A binder for this site has to cover exposed aromatic and aliphatic side chains on a β-sheet while accommodating the many arginines and lysines around them. Covering the nonpolar surface releases water, but burying a charge without a partner is costly.

The target is a DUF5655 domain-containing protein from Nonomuraea, possibly a single domain of it: MDSWTVERHLDGKSAEVVGLYHRFIELAEGCGPFGYAVSKSAIVLKGTRRGFAGVVPGATGLKGFFDLRREVSDRRISRCDPYTKRLFVAQWSVSSAGDLDDEFAGWLREAYAVGQGAHLQGPPLR

The starting design is a 65-residue minibinder with three helices: SLEELIDIVEKELDGYDEELMKDYVALMFALSDTGKVSEATLDEVGRALKSFIRSIIKAVAKERQ

In silico complex, binder last:
Amino acid sequence: MDSWTVERHLDGKSAEVVGLYHRFIELAEGCGPFGYAVSKSAIVLKGTRRGFAGVVPGATGLKGFFDLRREVSDRRISRCDPYTKRLFVAQWSVSSAGDLDDEFAGWLREAYAVGQGAHLQGPPLR
Amino acid sequence: SLEELIDIVEKELDGYDEELMKDYVALMFALSDTGKVSEATLDEVGRALKSFIRSIIKAVAKERQ
Repeated sequence: MDSWTVERHLDGKSAEVVGLYHRFIELAEGCGPFGYAVSKSAIVLKGTRRGFAGVVPGATGLKGFFDLRREVSDRRISRCDPYTKRLFVAQWSVSSAGDLDDEFAGWLREAYAVGQGAHLQGPPLR
Repeated sequence: SLEELIDIVEKELDGYDEELMKDYVALMFALSDTGKVSEATLDEVGRALKSFIRSIIKAVAKERQ
């Protein structure tokens, strides 16, 4: 069985993409502690309750997803679909450090709260 | 009621979907990247995933009736 690691995902990627990945992780670390579950498909970030985000370094930028409690709309969000009665999955892409702004960091904090189980408190969103 | 059981089961099974979710997102990106799959078709795929997940939760809830 082949083992996938963060380093394997970054292998062969440009310095710009590697830098962008590390900036994304810095934003995630700002939310609090989390674990990793790395597979071929994605680098998944896990809170105490569940995975909350995934990131896939590519040739020109990062793609990924957030588990969110609300629908979001933005040029960086290619799809935002209801997933359960409590969650949406937002699929995102970024290609520059400027894309990782305060609004993006806000979505990541919302996803982190889902990783900690915030969506399990109270009634479903709809 | 069945609806109450569905909510309980959804909470209990929360997180067991993680492997499916990441593979689903990878598939959605791959389909989009081809340039050959319309946005409307991607919407249908998303609705199908939602329906699939909800069907599993409902089936488990029915076992507990």

All structures and binding outcomes here are computed predictions, and none comes from an experiment. Each variant is made from the baseline, the best design so far, and compared with it. Edits are always in the binder, and target residues are marked as such.

## Variant 1: K11I/M21R/S51R

K11 in helix 1 lies against target R86 and L120, M21 in helix 2 covers target F65, Y83 and V89, and S51 has no steady partner. The variant is predicted to bind far more weakly. No reliable pose emerges, so the edits cannot be separated.

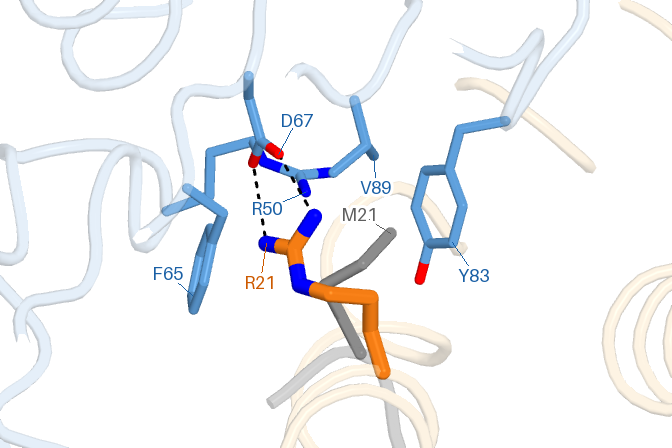
M21R near target F65, Y83 and V89, with the old side chain gray, the new one orange and target residues blue. In every panel, a dashed line is a polar contact in that particular model; the text follows the consensus of the predictions, so the two can differ.

## Variant 2: E18D/D33R

E18 and D33, both in helix 2, form salt bridges with target K46 and K63 respectively. Predicted affinity decreases sharply, and the pose becomes uncertain. A shorter acid may fall short of one lysine, while arginine may repel the other.

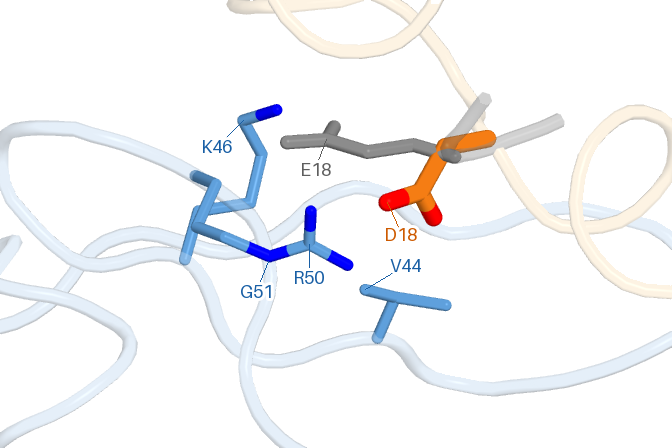
E18D near target K46, R50 and G51.

## Variant 3: Y24L/F29N/L42E

Y24 only grazes the sheet, F29 rests on target K63, G64 and Q91, and the L42 backbone hydrogen-bonds to target R79. The modelled interaction gets much weaker, with no dependable placement. Removing the F29 ring from the flat surface at the glycine is one possible cause.

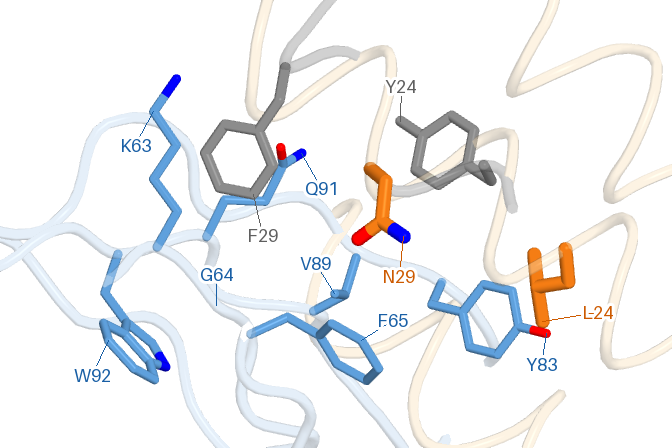
F29N and Y24L, overlaid on the earlier pose, near target K63, G64 and Q91.

## Variant 4: V25Y/D33N

V25 sits against target F65 and Q91, and D33 pairs with target K63. Predicted affinity falls steeply, and the binder finds no clear position. Tyrosine may be too bulky here, and asparagine cannot supply the charge.

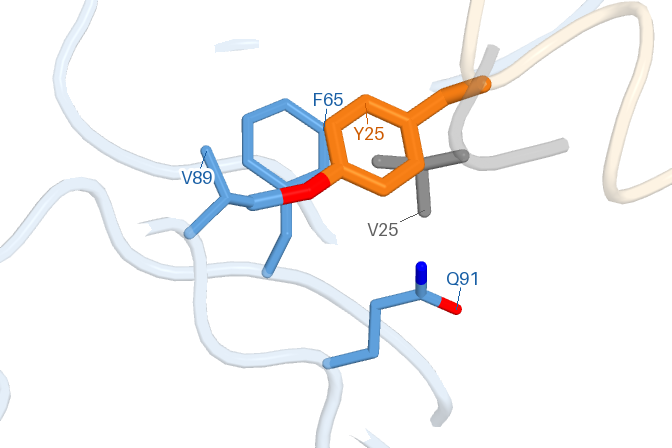
V25Y near target F65, V89 and Q91.

## Variant 5: M21L/E39P

M21 covers the target's hydrophobic patch, and E39 in helix 3 forms a salt bridge with target R79. The modelled interaction gets stronger, making this the baseline. L21 touches target Y83 and V89 but not F65, and P39 merely brushes target R79. These reduced contacts do not explain the gain, although proline near the start of a helix can help fix its shape.

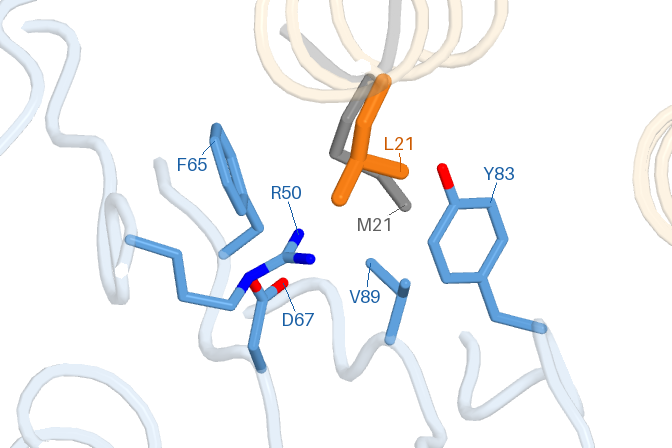
M21L near target F65, Y83 and V89.

## Variant 6: L21R/S32Q/E44A

L21 contacts target Y83 and V89, while S32 and E44 have no steady partners. The variant is predicted to bind more tightly, and all three edits carry forward. R21 lies across target F65, Y83 and V89, hydrogen-bonds to the target G51 backbone and forms a salt bridge with target D67, despite nearby target R50. Q32 touches the target lightly, and A44 stays clear.

Arginine plausibly fits because its nonpolar stem covers the patch while its tip reaches an acid. It also appeared in variant 1, so that loss may stem from the accompanying edits or the different background.

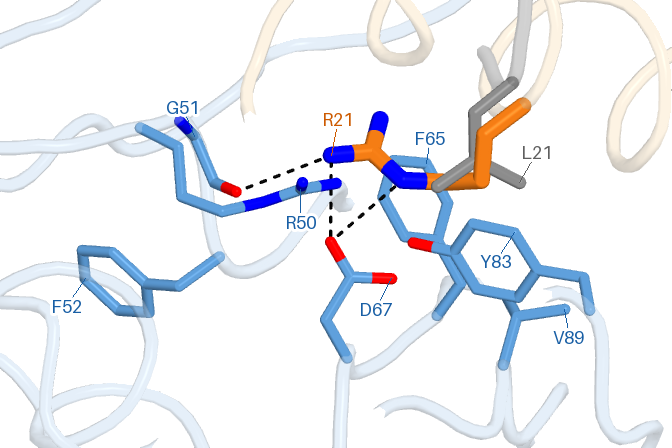
L21R near target F65, D67 and Y83.

## Variant 7: E10D/R21H

E10 in helix 1 binds the target K85 backbone and pairs with target R86, while R21 reaches target D67. A large decrease in predicted affinity follows, with no trustworthy pose. Both replacements are shorter and may miss their partners.

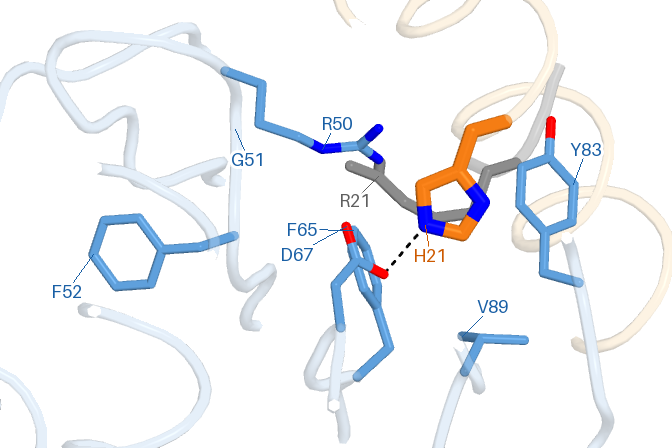
R21H near target F65, D67 and Y83.

## Variant 8: D14H/M28Q

D14, in the loop after helix 1, pairs with target R50 and hydrogen-bonds to target H119. M28 lies on target R79 and Q91. The variant is predicted to bind much more weakly and has no settled pose. Losing either the acid or the nonpolar cover could be responsible.

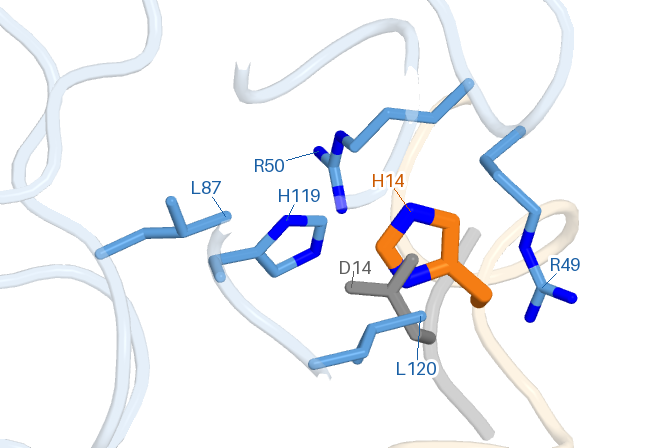
D14H near target R50, H119 and L120.

## Variant 9: E3L/Y24V/D43N

E3 has no steady partner, Y24 now hydrogen-bonds to target D81, and D43 pairs with target R79. The modelled interaction gets far weaker, leaving the placement unresolved. The edits remove a hydroxyl and a charge that the interface may need.

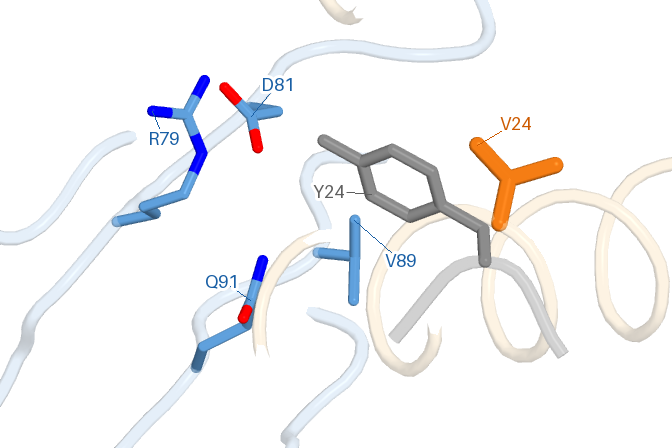
Y24V, overlaid on the earlier pose, near target R79, D81 and Q91.

## Variant 10: E18Q/D33E

E18 pairs with target K46, and D33 with target K63. Predicted affinity decreases greatly, and no convincing pose remains. Together with variant 2, this suggests that both length and charge matter, though neither position is tested alone.

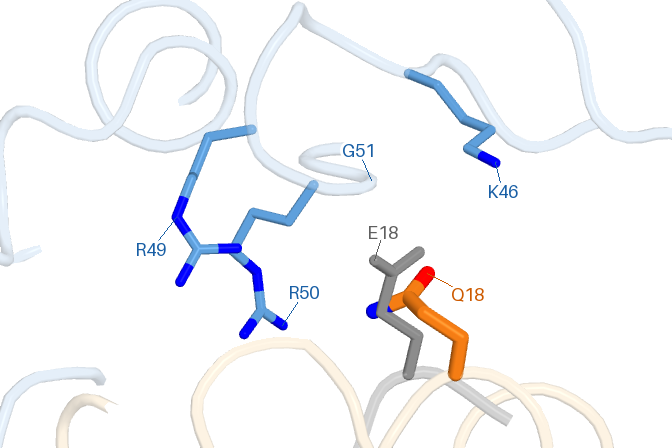
E18Q near target K46, R50 and G51.

## Variant 11: F29R/L49I/R54F

F29 lies over target G64. In helix 3, L49 touches target Y83, and R54 contacts target T84 and K85. Binding is predicted to be far weaker, without a reliable pose. Arginine at 29 would face target K63, but branching at 49 or the lost hydrogen-bond donor at 54 could also matter.

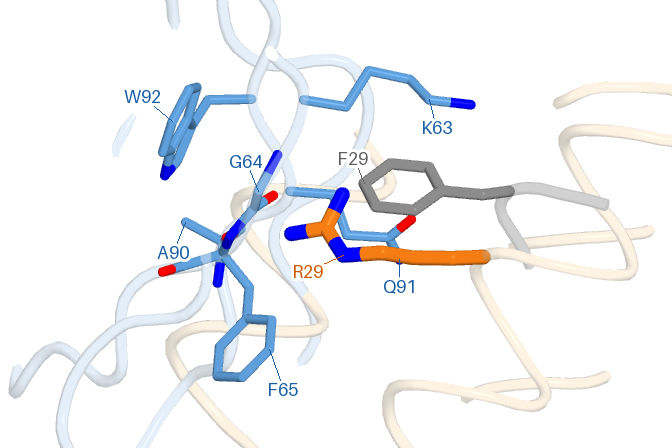
F29R, overlaid on the earlier pose, near target K63, G64 and Q91.

## Variant 12: D17E/R21L

D17 pairs with target R50 and hydrogen-bonds to target Y83, while R21 spans the patch to target D67. Predicted affinity is essentially unchanged, and the baseline stays. E17 keeps its salt bridge but loses the hydrogen bond, and L21 touches only target Y83 and V89. The link to target D67 thus looks dispensable, although a new salt bridge from D14 to target R49 may compensate.

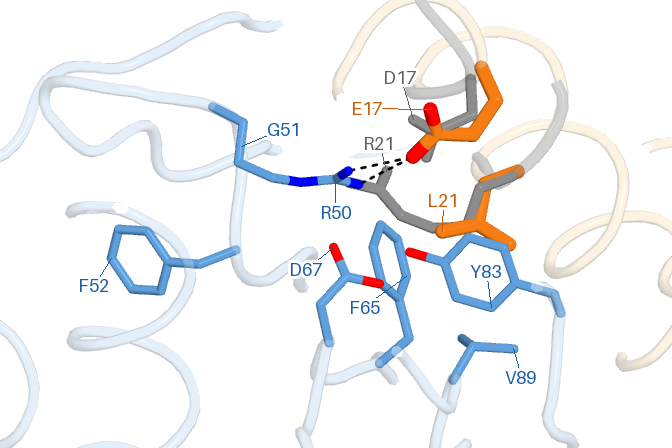
R21L and D17E near target R50, D67 and Y83.

## Variant 13: G46A/L49M

In helix 3, G46 only skims target R79, and L49 rests on target Y83. Predicted affinity increases, and the variant becomes the baseline. A46 now meets target D81, M49 stays on target Y83, and R54 gains a hydrogen bond to that tyrosine's backbone, while R21 loses some contacts. Alanine may fill a small gap and steady the helix, and flexible methionine may fit the ring better.

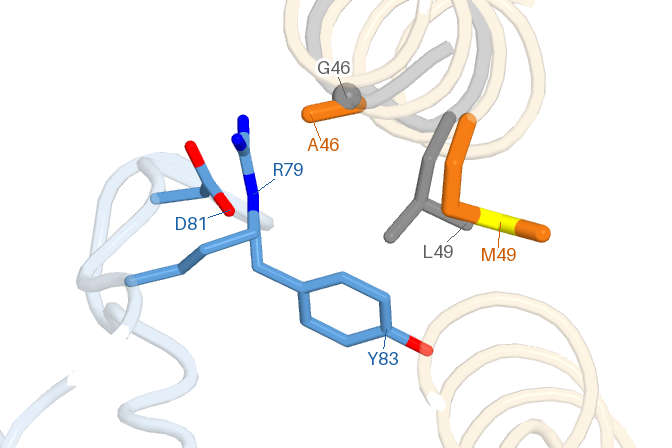
G46A and L49M near target R79, D81 and Y83.

## Variant 14: K22F/A26E/T41D

K22 hydrogen-bonds to target S39 and S41, A26 just reaches target S41, and binder T41 has no steady partner. The modelled interaction gets much weaker. F22 touches target S39 and V44 but cannot form those hydrogen bonds. E26 bonds to target S41, while D23 lets go of it and E18 loses its bond to the target G51 backbone.

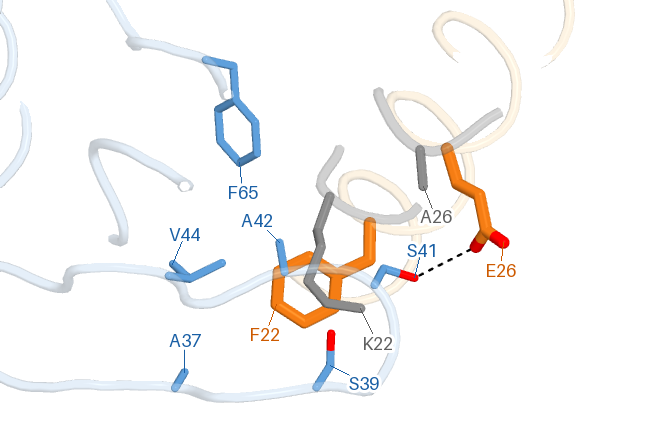
K22F and A26E near target S39, S41 and V44.

## Variant 15: D14Q/A26Y/F29Q

D14 pairs with target R50, A26 sits near target S41, and F29 covers target K63, G64 and Q91. Predicted affinity drops markedly. Q14 keeps the hydrogen bond to target H119 but has no salt bridge, Y26 leans on target S41, and Q29 touches only target K63. The missing charge and ring are both plausible causes.

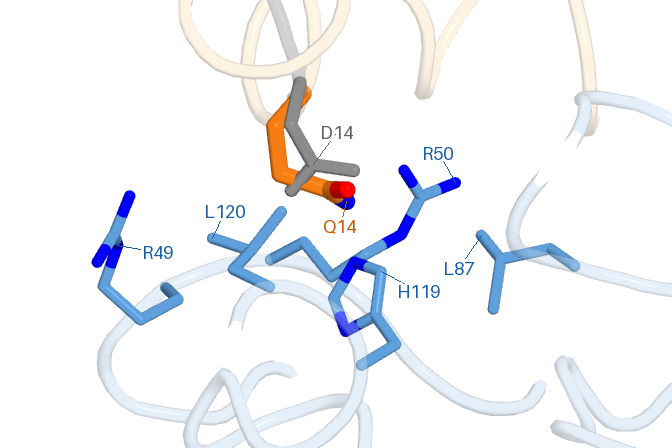
D14Q near target R50, H119 and L120.

## Variant 16: D23W/L42I

D23 hydrogen-bonds to target S41, and the L42 backbone to target R79. The variant is predicted to bind more weakly. W23 finds no steady partner, I42 trades the backbone bond for side-chain contact, and K22 also releases target S41. Lost hydrogen bonding probably outweighs the added packing.

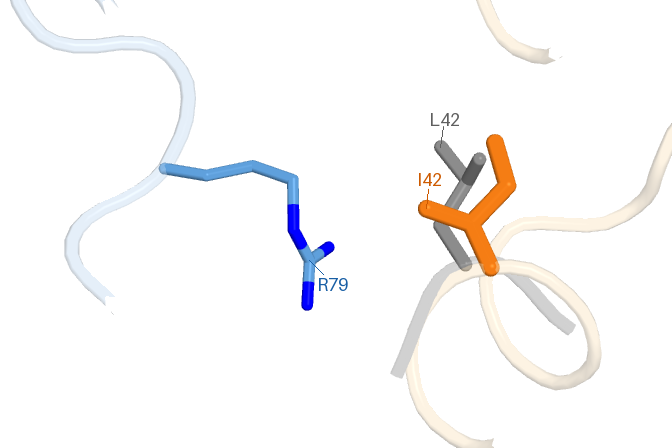
L42I beside target R79.

## Variant 17: D17T/V25I

D17 engages target R50 and Y83, and V25 touches target F65 and Q91. The modelled interaction holds about steady, so the baseline is kept. I25 retains valine's partners, and T17 bonds to target Y83 through its backbone. The salt bridges from positions 10, 17 and 18 disappear, so they may be less essential than they look, or new contacts from E10 to target T84 may offset them.

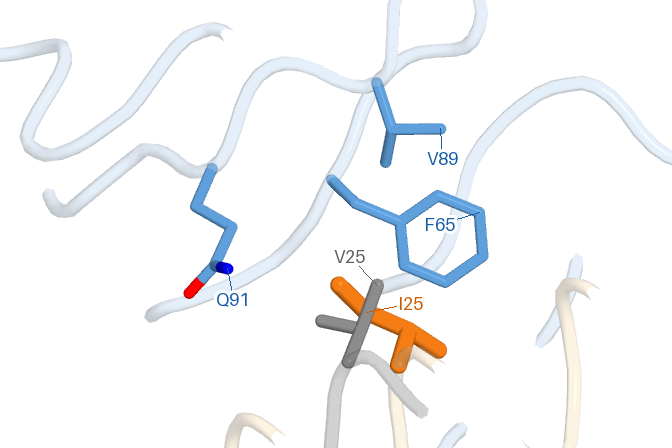
V25I near target F65, V89 and Q91.

## Variant 18: K22F/A26E

K22 bonds to target S39 and S41, with A26 close by. Predicted affinity decreases heavily. F22 touches only target V44, and E26 again takes target S41 as D23 loses it. The loss in variant 14 therefore does not require T41D, and disrupted hydrogen bonding at the serines is a likely cause.

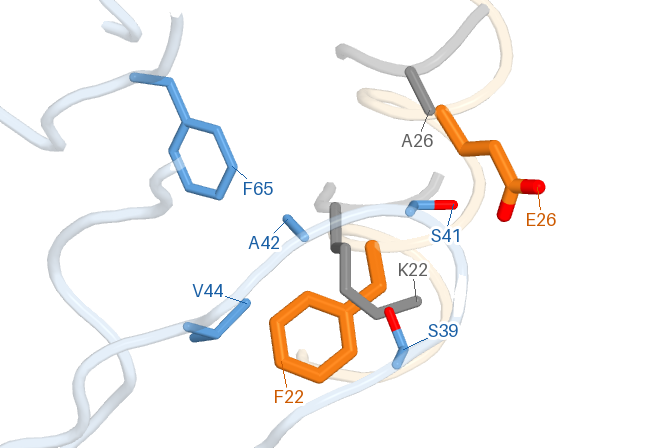
K22F and A26E near target S39, S41 and V44.

## Variant 19: D14Y/R21K/K50R

D14 engages target R50 and H119, R21 pairs with target D67, and K50 lies on target P82. The variant is predicted to bind far more weakly. K21 and binder R50 preserve their predecessors' contacts, whereas Y14 lies against target R49 and R50 without the salt bridge or hydrogen bond. That points to position 14, without isolating it.

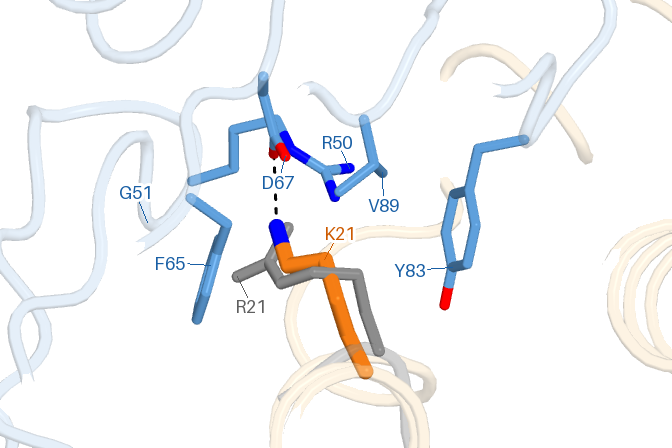
R21K near target F65, D67 and Y83.

## The resulting design

Variant 13 is the best overall and is predicted to bind far more tightly than the start, with a confidently modelled interface. It carries M21R/S32Q/E39P/E44A/G46A/L49M: SLEELIDIVEKELDGYDEELRKDYVALMFALQDTGKVSPATLDAVARAMKSFIRSIIKAVAKERQ

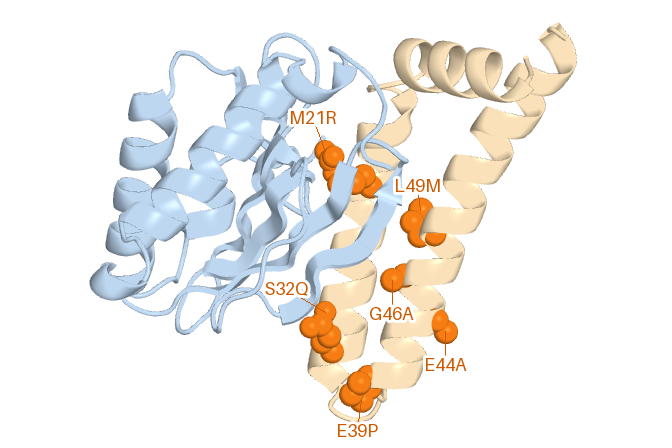
The final complex, with the target pale blue, the binder pale orange and side chains that differ from the start as orange spheres.

Since edits always come in groups, preferences at single positions are inferences. At the center, the predictions favor nonpolar cover for target F65 and Y83: arginine or leucine at 21, valine or isoleucine at 25, and methionine at 49 with alanine at 46. They also favor phenylalanine at 29, over target G64.

Around this center, they favor acids facing the target's basic residues: D14 at target R50, E18 at target K46, D33 at target K63, D43 at target R79 and E10 at target R86. K22 and D23 supply hydrogen bonds to the target's serines, while position 17 is more tolerant. The changes to avoid, by these predictions, are replacing D14, shortening E10 or E18, putting polar residues at 29, and introducing aromatic rings at 22, 23 or 25.